Shaping a minibinder against 2-phospho-L-lactate transferase

Our target is the enzyme 2-phospho-L-lactate transferase from Alphaproteobacteria, or possibly one domain of it. The site is built mostly from loops and helices, and it mixes aromatic side chains with charged ones.

Here is the target: MRQFSRLFSPAKAQRGRVKTGHRKSPNHAGYGRCVHGKQVSCVTKSKIIALSGGVGGAKLSQGLAAEMNPQDLTVIVNTGDDSAHYGLFVTPDIDTQLYTLSGRADLERGWGRKDESWNAMNSLRELGEDIWFNIGDMDLGTNLLRTMRLARGDRLTEITIDFAKSFGLECQLLPMSDMPVSTQLRCSEGDYDFHDWFVAKRAEPTVAEVVFRGASEASMTAEVASALGDPDLAAIIVCPSNPYLSIDPILAVPGLRQALIDSPAPVIGVTPVVGGKAIKGPTASMMRGFGLPVKASTAAAAHADIYDGYLLDEQDADDAPEFQTIGSGLPLALADTMMVDMTAKRRLARTALDFAQRLLSEQTP

And here is our starting minibinder, 77 residues long: MSFDDLNEEEFKEFLDFFDEKGMSLQEIYYQMNGGDITLKGMKKMIREEPDLDEDAKQDMIDFLDENGDDDERLEFY

Predicted complex (target, then binder):
Amino acid sequence: MRQFSRLFSPAKAQRGRVKTGHRKSPNHAGYGRCVHGKQVSCVTKSKIIALSGGVGGAKLSQGLAAEMNPQDLTVIVNTGDDSAHYGLFVTPDIDTQLYTLSGRADLERGWGRKDESWNAMNSLRELGEDIWFNIGDMDLGTNLLRTMRLARGDRLTEITIDFAKSFGLECQLLPMSDMPVSTQLRCSEGDYDFHDWFVAKRAEPTVAEVVFRGASEASMTAEVASALGDPDLAAIIVCPSNPYLSIDPILAVPGLRQALIDSPAPVIGVTPVVGGKAIKGPTASMMRGFGLPVKASTAAAAHADIYDGYLLDEQDADDAPEFQTIGSGLPLALADTMMVDMTAKRRLARTALDFAQRLLSEQTP
Amino acid sequence: MSFDDLNEEEFKEFLDFFDEKGMSLQEIYYQMNGGDITLKGMKKMIREEPDLDEDAKQDMIDFLDENGDDDERLEFY
């Protein structure tokens, strides 16, 4: 398989963030004041960042976009599993967001675009290509144009913004970085990308470590840095996604984890584990391989340094005491986190937004 | 008879059945990108698969019909 690594070579062109040293940002309450006829804004913070990978993140992003002004929502999405198929660059988490937020996802099949056809894949098979990864004809158009623009030197961020606009998204969708960061699963048998481990090996090798190749040469984009530094940022929500394969790659982008730690906005996690239902998926397999219990508190503990609060599923209320051992005790909210329809997505999003507002108000005496 | 009730060995036999018919469930889960699928959705995917003969498709659909309801979901991520 040919990689497009020359398109993602580490570069120093992206300017680093300006740092203000150790000083904590003062809490700038949004209180307005009237000074000699000068009007000062009384608008409270309204901007929300969602960190996302996979379908779970896309579902919560839908709920958020419906429950708030979507122009105030920024979704930062994992690129750790981006790869080439048939010479085309495929970005599974970006495309999941694009199709879900625009109403183009096939909800019945569970992947790709609705109303899809397979003529290109059938033609490739006829021409003798071994087809193991299916791309629908409409989805192929997305991959083809992305590949063409990358080959012309366009940034993945610019392409993603343009595609989001073309699909009518009202929120901002940003890749975690424009530079390659490739997730690898280190096992005693060898290193595997996620597909090889999960499909070819049936997730049987024990994952000892997850490695993000290229992360140390990557950087935050100006767009990601601007979103994280926005004075109107009210909260950062870590969507229910695989903590090791979807969230850790985002945090591996240099400066991004620290920006979350330093943010005056509360950082809230939403559990990807509900009643042990992740038992047969890659999350559970990885937790077991790390010698960890398959529980929501395990997922929360993976990123304990960034969280100010956590949403736990009502089915897992018995796990709540474990959260008191995370840091100095991690504040909880209970919710139905199963996003089975649009009503459920909106309800979970509203619970997350309300919890974030409560945490923010507690920071401002 | 929920798929959530399968033990590890039963789940492996379930995976083996579909592999033997020419459809990898692990590839399907990979392509779902952390989502879930209903049995109805899975039957749609089976019907649409271009490289399976109709007898293999029917065997897989019959297996799903015998083991769950259309609204049952297979995975949560």

In the starting model, the binder's second helix lies against target W111, W132, F133, F194 and F198. Its first helix meets target R202, and its third meets target D106, E108 and R109. Every structure and outcome we discuss is computed, and none is measured. We compare each variant with the best design so far, which we call the parent.

Variant 1. We begin with F76Y, in the binder's tail, where the phenylalanine has no consistent target partner. As far as predicted binding goes, the mutation is highly detrimental. The variant cannot be placed reliably on the target, and the contacts don't explain why one hydroxyl matters so much.

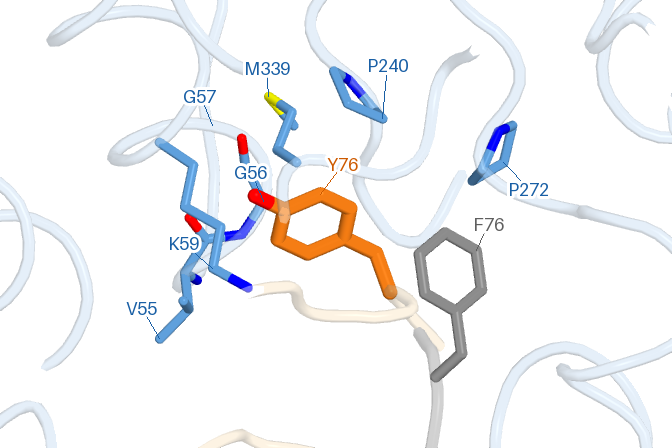
F76Y on the parent's pose near target V55, K59 and P272, with the old side chain gray, the new one orange and target residues blue. Dashes in these pictures mark polar contacts in a single prediction; the description keeps to bonds found in a majority of the models.

Variant 2. L15V shortens a first-helix leucine that rests against target R202. The computed verdict is that it is inconsequential, so we keep leucine. Valine only grazes the arginine, which suggests that close packing here is dispensable.

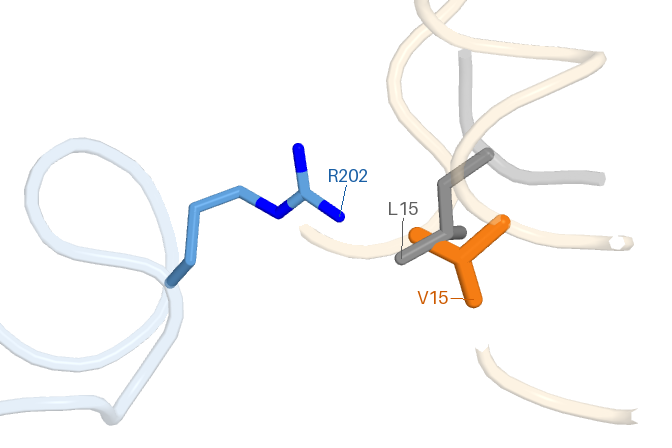
L15V beside target R202.

Variant 3. E49Q removes the charge from a binder loop residue that brushes target R125 and N134. With this mutation, predicted binding is essentially untouched, and the parent stays. Glutamine finds no lasting partner, but there is probably little to lose at this fringe of the interface.

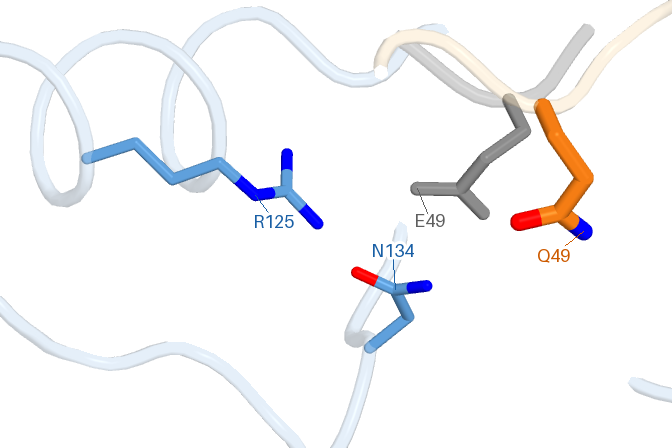
E49Q near target R125 and N134.

Variant 4. K40T replaces a third-helix lysine that lies against target E108 and forms a salt bridge with it. Taken on its own, it appears to strongly disfavor binding in the model. No dependable pose emerges. The lost charge may contribute, and threonine, being branched close to the backbone, may also unsettle the helix.

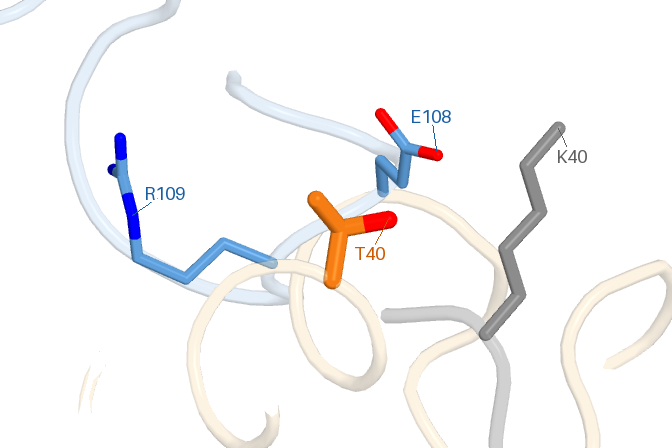
K40T on the parent's pose near target E108 and R109.

Variant 5. Let's talk about F76V, back at the tail phenylalanine that lacks a regular target contact. It badly hurts predicted binding, leaving the binder's placement uncertain. Since both a smaller side chain and a more polar ring fare poorly, phenylalanine may be supporting the binder's own shape.

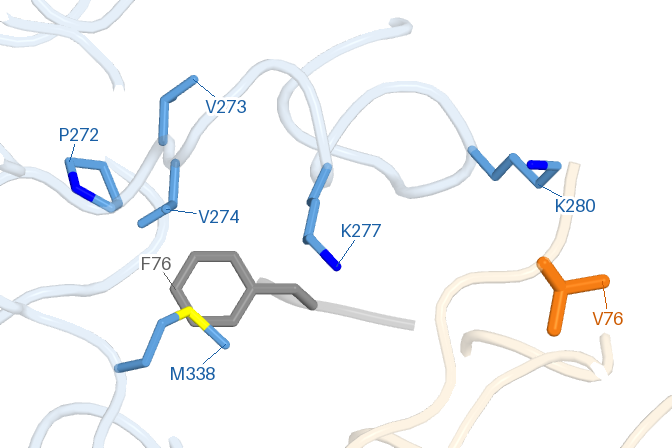
F76V on the parent's pose near target P272, K277 and K280.

Variant 6. Y77N changes the binder's last residue, which lightly touches target P272, G281 and P282. For predicted binding, it is beneficial, and this variant becomes the parent. Asparagine skims the same residues plus T283, while binder F76 gains packing against target F198. Perhaps the smaller residue lets the tail settle better. The gain comes even though binder K40 and E48 lose their salt bridges, so a missing salt bridge alone probably doesn't explain K40T.

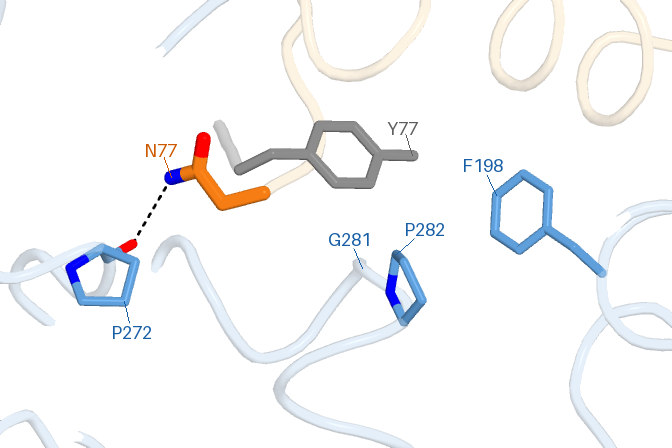
Y77N near target F198, P272, G281 and P282.

Variant 7. T38S removes a methyl group from a binder loop residue that just reaches target E108. The computed verdict is severely detrimental, and we get no trustworthy pose. So faint a contact hardly accounts for that, though threonine may help shape the loop.

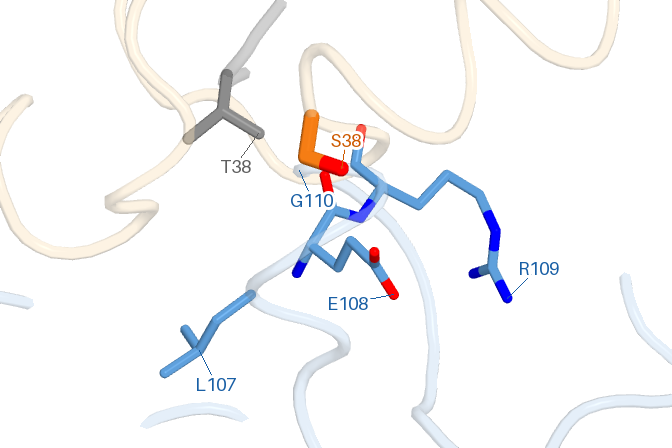
T38S on the parent's pose near target E108 and R109.

Variant 8. Now we pair E27K with I37A. Binder E27, in the second helix, leans on target W132 and hydrogen-bonds to H195, while binder I37, in a loop, rests on target R109. With both mutations, binding is expected to be heavily compromised. The model cannot place the binder with confidence, and we cannot divide the blame from this variant alone.

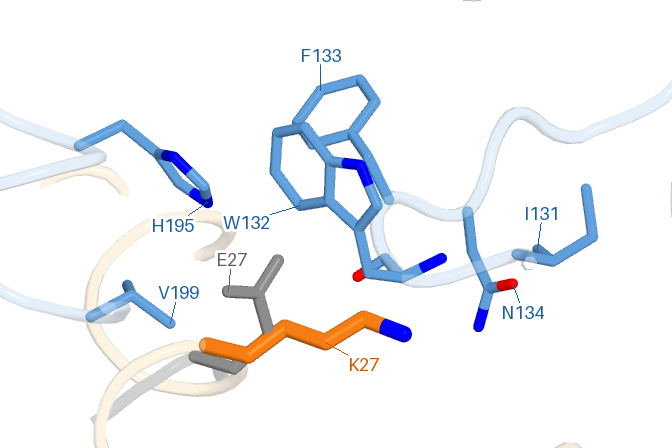
E27K near target W132, F133 and H195.

Variant 9. Q26L and M32S both sit in the second helix. Binder Q26 contacts target F198 and V199 and hydrogen-bonds to the F198 backbone, while binder M32 lies against target W111. Taken together, the mutations appear to favor binding in the model, and we carry both forward. The pose shifts, with leucine covering target F198, V199 and R202, and serine only brushing V55 and W111. Binder E48 regains its salt bridge to target R109. Leucine plausibly suits that largely nonpolar patch, but neither mutation can claim the credit alone.

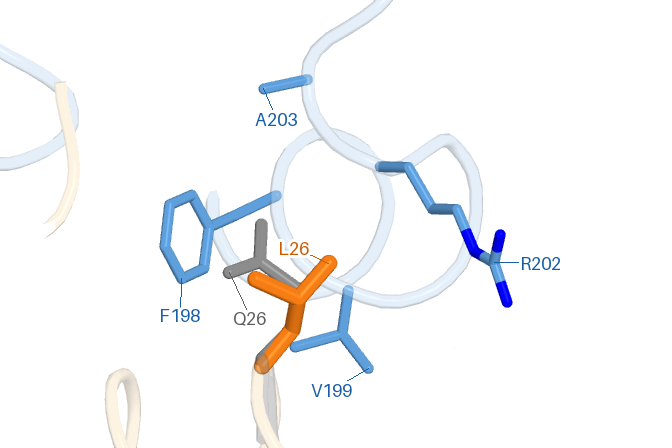
Q26L near target F198, V199 and R202.

Variant 10. Let's talk about E27K by itself, reversing the charge that sits against target W132 and hydrogen-bonds to H195. It hurts predicted binding. Lysine still lies along W132 and bonds to its backbone, but the H195 bond is gone. That histidine seems to prefer an acceptor, which lysine's side chain cannot supply.

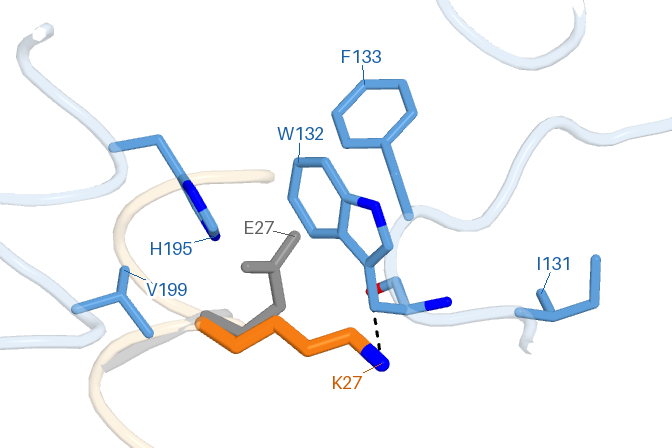
E27K near target W132, H195 and V199.

Variant 11. N33K changes a loop residue just past the second helix. This asparagine hydrogen-bonds to target D93 and T96 and to the backbones of V55 and P92. As far as modelled binding goes, the mutation is detrimental. Lysine merely rests against P92, with all those bonds lost. It is probably too long for a niche that suits a compact amide.

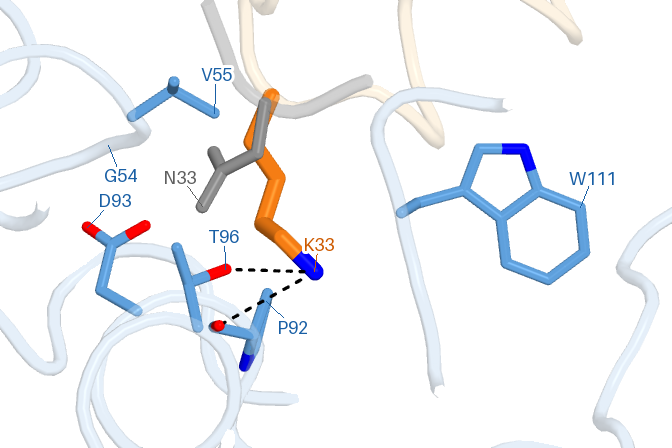
N33K among target V55, P92, D93 and T96.

Variant 12. We return to E27K with I37A on the current parent, where binder E27 still meets target W132 and H195 but binder I37 has no steady partner. The computed verdict is detrimental, though less sharply than on the earlier parent. Lysine again trades the H195 bond for the W132 backbone, and alanine grazes target E108, R109 and G110. Since E27K alone also loses ground, it is the likelier cause.

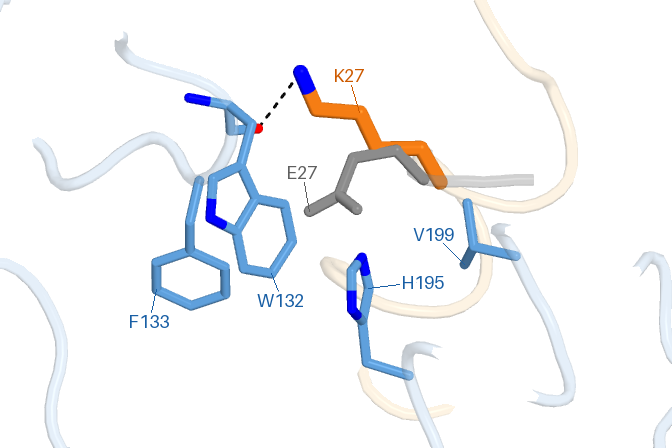
E27K, from the pair with I37A, near target W132 and H195.

Variant 13. Y29A removes a second-helix ring that sits against target F198. With this mutation, binding is predicted to be about the same, and we keep tyrosine. Alanine still reaches F198, so the useful contact may come from the part nearest the backbone.

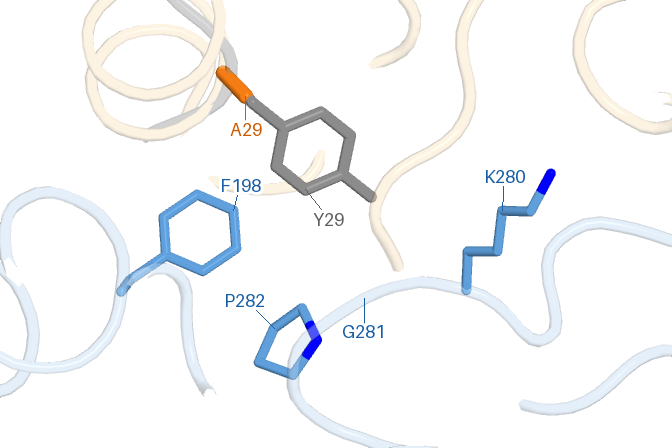
Y29A near target F198 and P282.

Variant 14. L15Y puts a ring in place of the first-helix leucine lying against target R202. Taken on its own, it appears to strongly disfavor binding in the model. Yet tyrosine keeps the packing and adds a hydrogen bond to R202, so the contacts don't explain the loss. With valine tolerated here, bulk may be the problem.

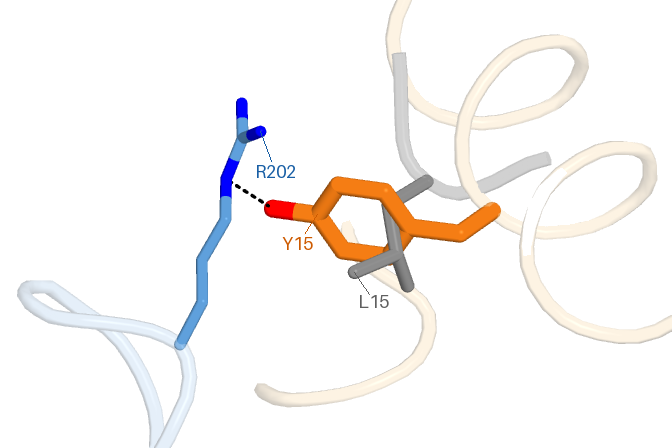
L15Y beside target R202.

Variant 15. Let's talk about E75P, at a tail glutamate with no persistent target contact. It helps predicted binding, and we keep it. The pose shifts, and proline nestles against target K280, making backbone hydrogen bonds with I279, K280 and G281. Binder L6 and F11 also engage K280. Proline has no backbone NH, so its carbonyl must be the acceptor, and its ring may hold the tail in a suitable shape.

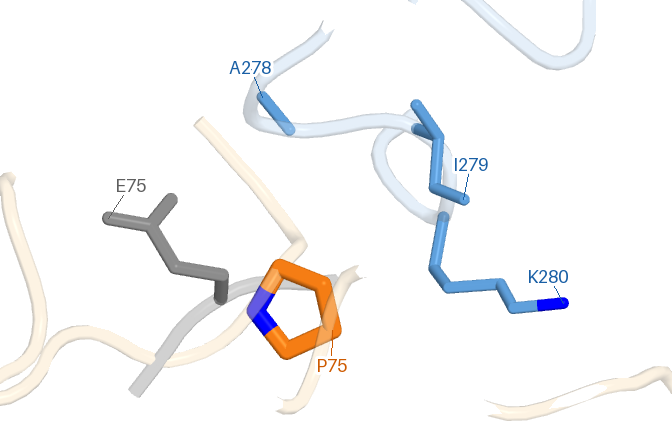
E75P near target A278, I279 and K280.

That last variant is our best design, carrying Q26L, M32S, E75P and Y77N. It is predicted to bind far better than the start, and its interface is modelled with confidence.

Here is its sequence: MSFDDLNEEEFKEFLDFFDEKGMSLLEIYYQSNGGDITLKGMKKMIREEPDLDEDAKQDMIDFLDENGDDDERLPFN

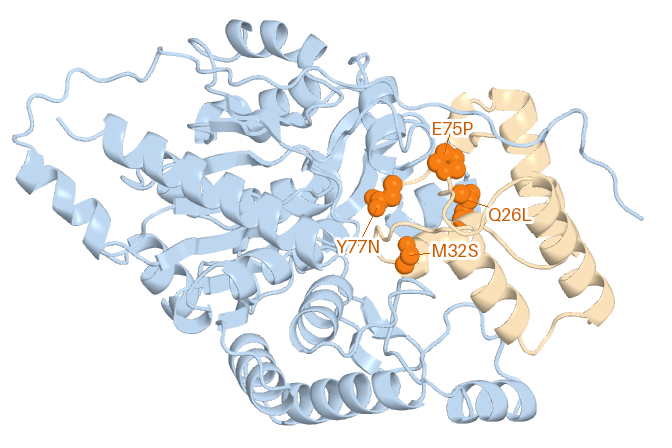
The final complex, with the target pale blue, the binder pale orange and the side chains changed from the start as orange spheres.

So what does this target want? At the center, the predictions favor a helix presenting nonpolar surface to the aromatic patch, with binder L26 on target F198 and V199, and binder Y30 among target W132, F133, F194 and H195. Remember that L26 arrives together with S32, and that Y30 is never varied. They also favor specific polar partners: an acceptor at binder 27 for target H195, and a compact amide at binder 33 for target D93 and T96. Lysine is disfavored at both.

Around that center, the final model pairs opposite charges. Binder D16 and D19 meet target R202, binder D36 meets target K59, and binder K40 and K44 meet target E108. In the binder's tail, the predictions favor proline at 75 against the target's K280 loop, phenylalanine at 76, and asparagine over tyrosine at 77. They tolerate smaller residues at binder 15 and 29, but argue against tyrosine at 15, serine at 38 and threonine at 40. And as binder T38 and F76 suggest, a residue with little target contact is not necessarily free to change.